# Side-chain replacements in a minibinder against a DUF1850 protein

The surface covered by the binder was mostly a set of strands with adjoining loops, where hydrophobic side chains lay among histidines, arginines and glutamates. It belonged to a DUF1850 domain-containing protein from Actinomycetes, and the binder was a helical chain of 64 residues. All structures and binding effects described here were inferred by computation, not observed in experiments.

Target sequence: MLTVLLSDSAGPGPAWFGAREHETGDVLLSLPVELGQRVELVHTHSVHRRPVHEVYSVSVSDGLLMEEIRFDAHGANLPSGPETIGGVTTTFERVASGYRADHHGRPLGTVRMVVGSRDVDHRLVVADKEIRLLDLAEPGTRIELYTWTHLRDPGE

Starting binder: MSKKYTPEEIIALAEEAAESDEAWDLFVDVVMEQYPDKDFALFVVSNPNVFLGDLDLIEFLRSQ

Each step was made on the working design, the best one up to that point, and compared with it.

## Step 1: L55P

With L55P, predicted binding came out about equal to that of the starting design, which was kept. Leu55, in binder helix 5, had no steady target contact, whereas proline rested against the target's Leu78, Pro79 and Phe92. The binder shifted, gaining a backbone hydrogen bond from its Ser46 to target Val114 but losing hydrogen bonds to target Arg112 and His22. Gains and losses may have cancelled.

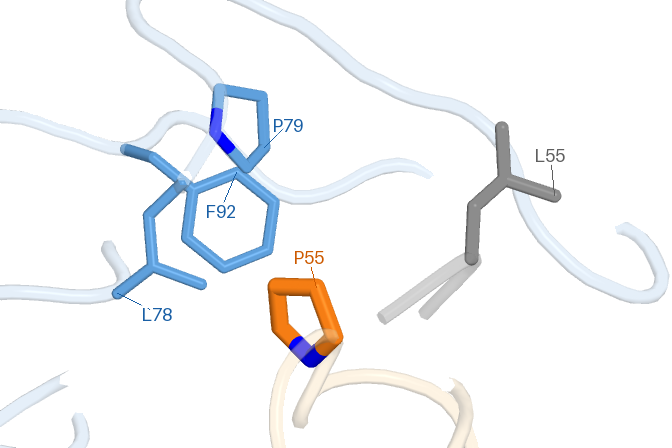
L55P near target Leu78, Pro79 and Phe92, with the old binder laid onto the new pose, the old side chain gray, the new one orange and target residues blue. Dashes in these pictures mark polar contacts in a single prediction; only those that persist from model to model count as bonds in the text.

## Step 2: A17M

The status of A17M was a drop in predicted affinity, and it was set aside. Ala17, in binder helix 1, had hydrogen-bonded through its backbone to target Arg112. Methionine made no lasting contact, and binder Trp24 came away from target Val114. Both contacts had also vanished in step 1 without a net cost, so they did not fully explain the decline.

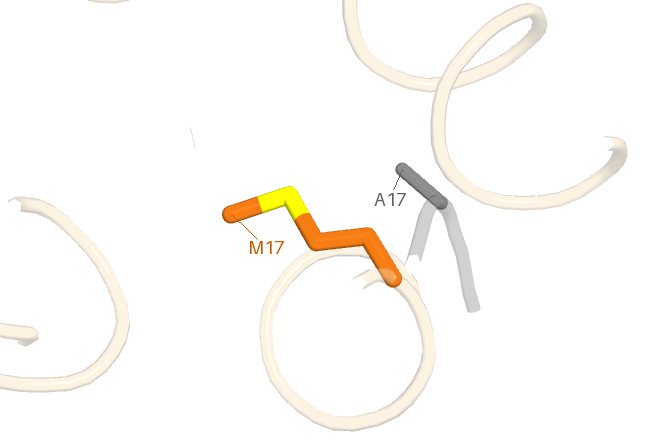
A17M, with no target residue close enough to be drawn.

## Step 3: F51Y

When it came to F51Y, modelled binding stayed where it was, and phenylalanine remained. Phe51, in binder helix 4, had leaned on target Ile69. Tyrosine, with its added hydroxyl, instead hydrogen-bonded to target Glu54 and lay against Asn77, apparently an even trade of hydrophobic contact for polar contact.

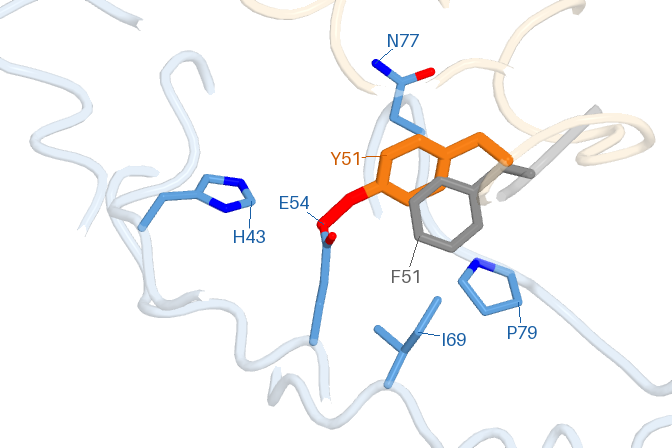
F51Y among target His43, Glu54, Ile69, Asn77 and Pro79.

## Step 4: V50D

In the presence of V50D, predicted binding appeared unaffected, and the replacement was not adopted. Val50, also in helix 4, had only grazed target Ile85, Arg106 and Leu108. Aspartate put a negative charge near target Glu54, and binder Leu57 left target Asn77. In this pose the valine probably contributed too little to be missed.

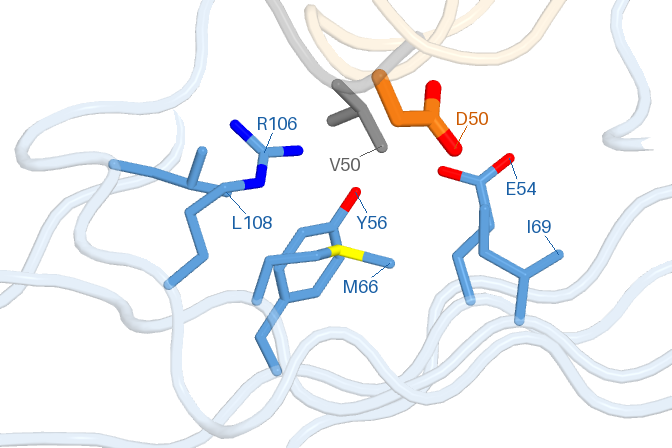
V50D with target Glu54, Ile69, Arg106 and Leu108.

## Step 5: D29K

With D29K, computed binding came out weaker, so aspartate stayed. Asp29, in binder helix 2, had formed a salt bridge with target Arg142. The lysine variant could not be placed reliably on the target, plausibly because an attractive charge pair had become a repulsive one.

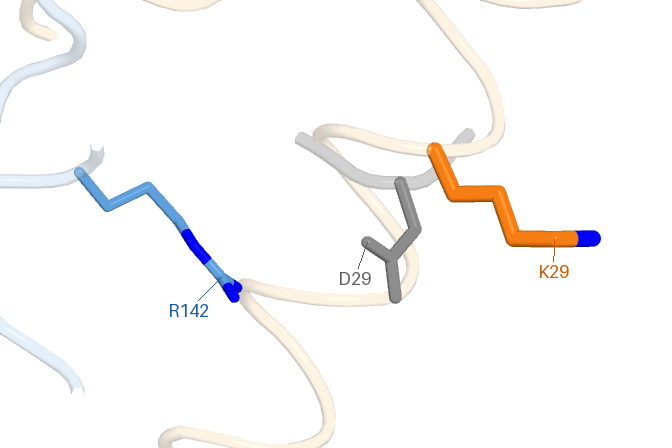
D29K beside target Arg142.

## Step 6: W24F

For W24F, predicted affinity improved greatly, and this became the working design. Trp24, in helix 2, had nestled against target His22, Arg112, Met113, Val114 and Arg142, and phenylalanine kept all those partners.

The differences lay elsewhere. Binder Ser46 gained a backbone-to-backbone hydrogen bond with target Val114, binder Asn47 bonded to target Tyr56, and binder Asn49 made a backbone hydrogen bond to target Arg106. The contacts from binder Ala17 to target Arg112 and from binder Leu57 to target Asn77 were lost. The smaller ring may have let the binder settle more closely against the strands.

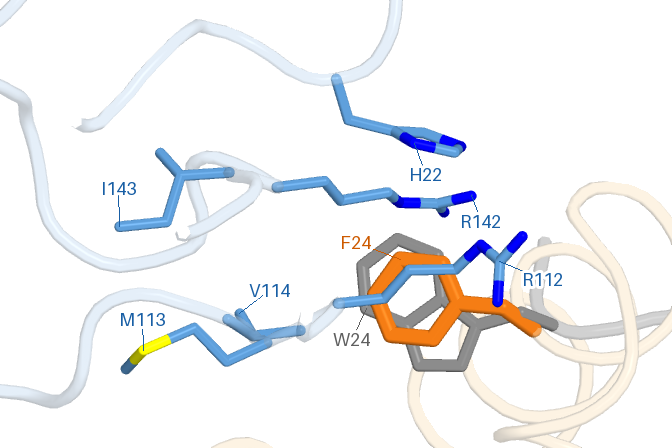
W24F against target His22, Arg112, Met113, Val114 and Arg142.

## Step 7: F43D

As for F43D, modelled binding held level, and the working design was unchanged. Phe43, in binder helix 3, had covered target His45, Ser46, Ala76 and Asn77, with a backbone hydrogen bond to the last. Aspartate touched only target Ser46. The binder moved, losing hydrogen bonds to target Val114 and Glu54, while its Leu42 reached target Ser117 and its Asp39 drew away from the like-charged target Asp119. That rearrangement may have compensated for the missing ring.

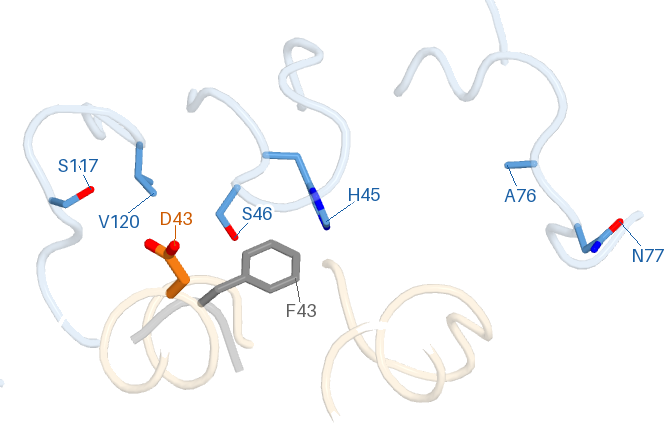
F43D near target His45, Ser46, Ala76 and Asn77.

## Step 8: V45A

In the presence of V45A, predicted binding appeared diminished, and valine was retained. Val45, in helix 3, had pressed against target Val114, which the shorter alanine hardly reached. Binder Phe43 also lost its backbone bond to target Asn77, although binder Leu57 regained contact there. The two deleted methyl groups probably mattered for covering the hydrophobic Val114.

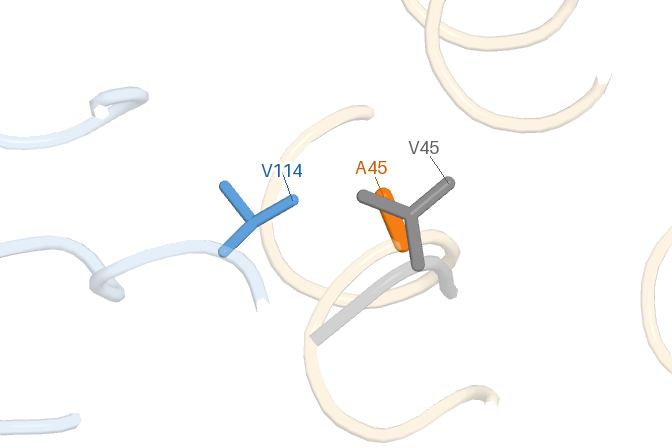
V45A opposite target Val114.

## Step 9: D29P

With D29P, computed binding came out far weaker, and the replacement was dropped. As with lysine, the salt bridge to target Arg142 was removed and no dependable pose emerged. Proline also lacks the backbone hydrogen that a helix uses, so distortion of helix 2 may have added to the damage.

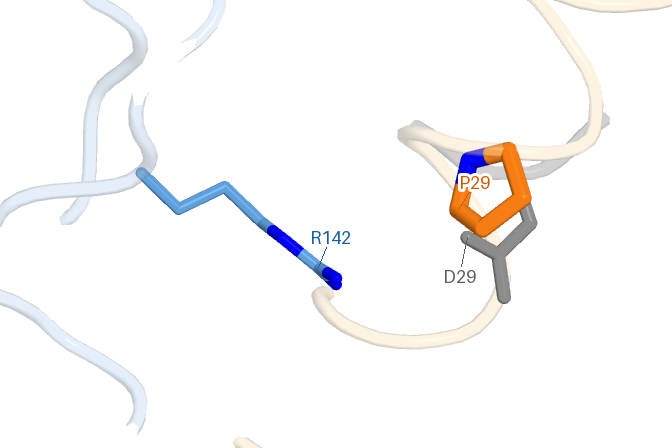
D29P beside target Arg142.

## Step 10: F43L

The status of F43L was predicted affinity retained, with no change to the working design. In place of phenylalanine's broad contact, leucine just brushed target Ser46 and Val120. The binder again shifted, exchanging hydrogen bonds to target Val114 and Glu54 for ones to His122 and His43. Together with step 7, this suggested that binder position 43 did not need an aromatic ring.

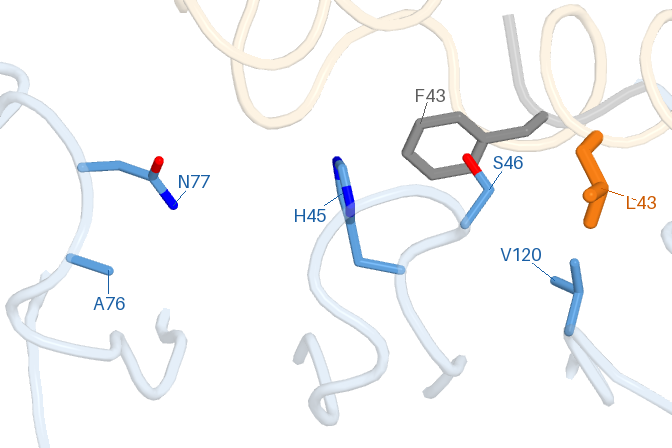
F43L near target His45, Ser46, Asn77 and Val120.

## Step 11: N47D

When it came to N47D, modelled binding got better, and the replacement was carried forward. Asn47, in the binder loop between helices 3 and 4, had hydrogen-bonded to target Glu54 and Tyr56 and touched Met113. Aspartate gave these up and set a like charge near Glu54, so its own contacts did not explain the gain.

The pose changed, however. Binder Leu42 came onto target Val114, Gly116 and Ser117, binder Asp39 moved away from target Asp119, and binder Phe43 let go of target Ala76 and Asn77. The benefit may have come from this new seating.

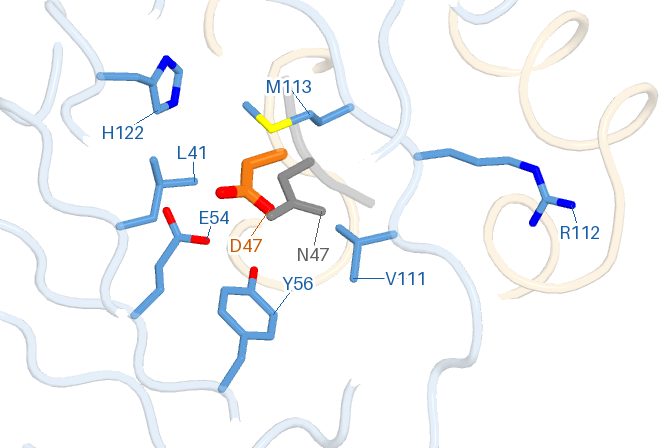
N47D near target Glu54, Tyr56 and Met113.

## Step 12: F24W

In the presence of F24W, predicted binding appeared sharply diminished, so phenylalanine stayed. Tryptophan kept four of its target partners but touched Glu144 instead of Val114. Binder Val28 also lost target Val114, and binder Asp25 lost its hydrogen bond to target His22. New contacts to target Val47 and Tyr56 did not make up for this. In agreement with step 6, the larger ring seemed to fit this site poorly.

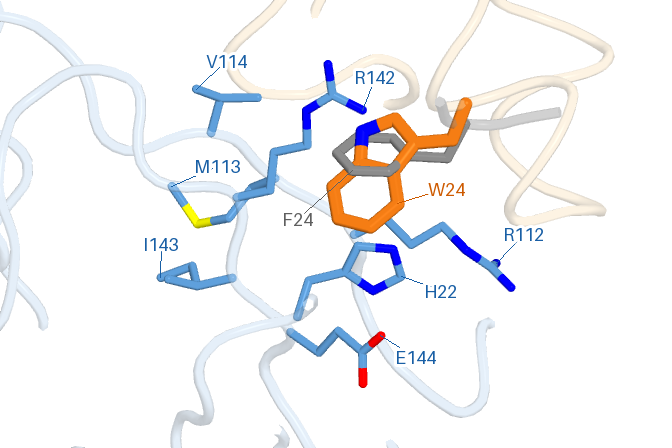
F24W with target His22, Arg112, Val114, Arg142 and Glu144.

## Step 13: A18E

With A18E, computed binding came out about the same, and alanine was kept. Ala18, in helix 1, made a backbone hydrogen bond to target Arg112. Glutamate preserved it and added a salt bridge to target Arg106, while binder Val50 reached target His43. A surface salt bridge often gains little because both charges must shed water, which may have applied here.

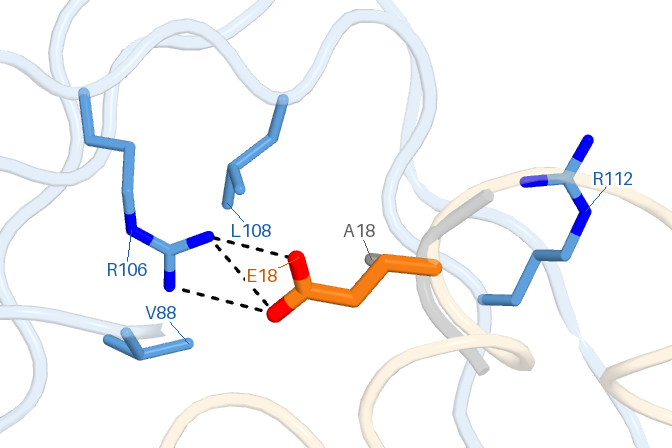
A18E near target Arg106 and Arg112.

## Step 14: N49L and F60E

For N49L with F60E, predicted affinity improved, and both entered the working design. Asn49, in helix 4, had touched target Leu108, and leucine reached Met66 as well, a natural match of hydrophobic side chains. Phe60, in helix 5, had rested on target Val47, whereas glutamate had no stable partner. Binder Val50 gained target His43 and Val52, while binder Leu55 lost target Phe92 and Tyr99. Better packing of helix 4 was a plausible cause, but neither replacement was tested alone.

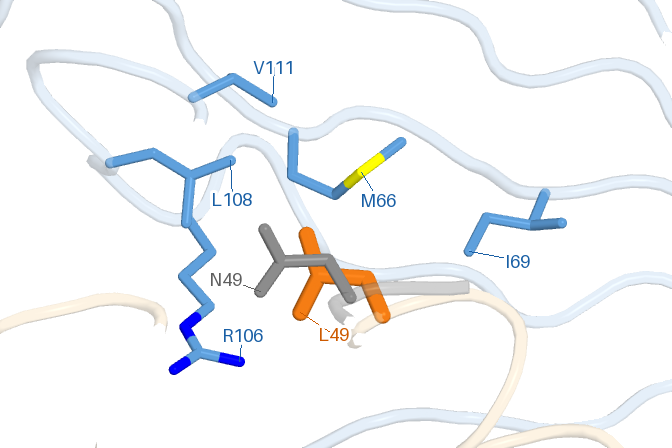
N49L with target Met66 and Leu108.

## Step 15: D47N

As for D47N, modelled binding got worse, and aspartate remained. Asparagine removed the like-charge pairing and restored hydrogen bonds to target Glu54 and Tyr56. Yet binder Val50 lost target His43 and Phe71, and binder Asp54 lost its hydrogen bond to target His45, despite new contacts to target Asn77 and Arg50. As in step 11, position 47 seemed to act through the placement of other binder residues.

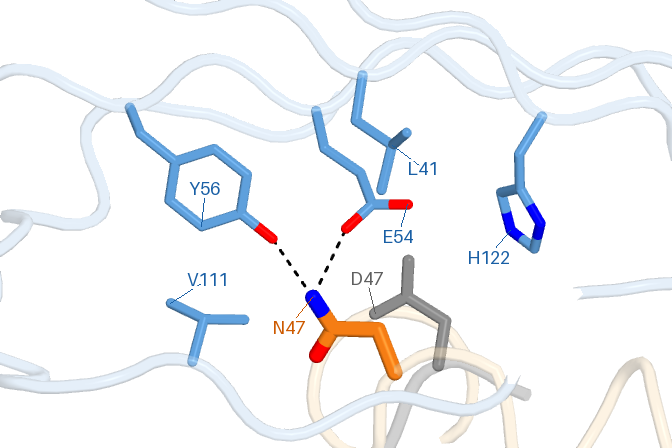
D47N near target Glu54 and Tyr56.

## Step 16: L55P

In the presence of L55P, predicted binding this time appeared much diminished, and leucine stayed. Leu55 now lay against target Pro79, and proline touched target Val47 instead as the binder shifted. The backbone bond from binder Ser46 to target Val114 broke, binder Leu49 left target Met66, and binder Phe43 left target Val120. Binder Asp39 also returned to the vicinity of target Asp119. The replacement tolerated in step 1 probably cost more here because the shift undid contacts acquired since then.

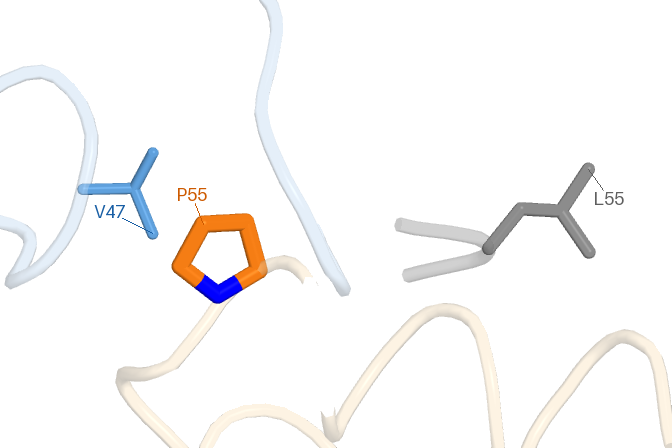
L55P near target Val47, with the old binder laid onto the new pose.

## The final design

The best design came from step 14 and carried W24F, N47D, N49L and F60E. It had a confidently modelled interface and was predicted to bind far better than the start.

Final binder: MSKKYTPEEIIALAEEAAESDEAFDLFVDVVMEQYPDKDFALFVVSDPLVFLGDLDLIEELRSQ

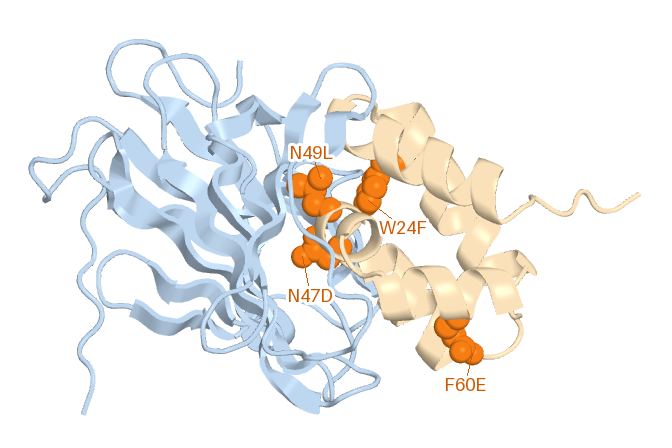
The whole final complex, with the target pale blue, the binder pale orange and side chains that differ from the start as orange spheres.

## What this target wants from a binder

The predictions favored an interface centred on target Val114 and Arg142. At binder position 24, phenylalanine was strongly preferred to tryptophan. Valine at 45 covered Val114 better than alanine, alongside binder Val28 and a backbone bond from binder Ser46. Position 29 favored an acid facing Arg142, and the binder's untested Asp21 and Asp25 paired with target Arg112 and Arg142.

Further along the binder, the predictions favored aspartate over asparagine at 47 despite the nearby target Glu54. Leucine at 49, against target Met66 and Leu108, was supported only jointly with glutamate at 60. Binder positions 18, 43, 50 and 51 tolerated the replacements tried, although Val50 was tested before it became well packed.

The choices to avoid, by these predictions, were methionine at 17, tryptophan at 24, lysine or proline at 29, alanine at 45 and, in the improved pose, proline at 55. An added hydrogen bond or salt bridge did not by itself promise stronger predicted binding, and the seating of the whole binder appeared to matter more.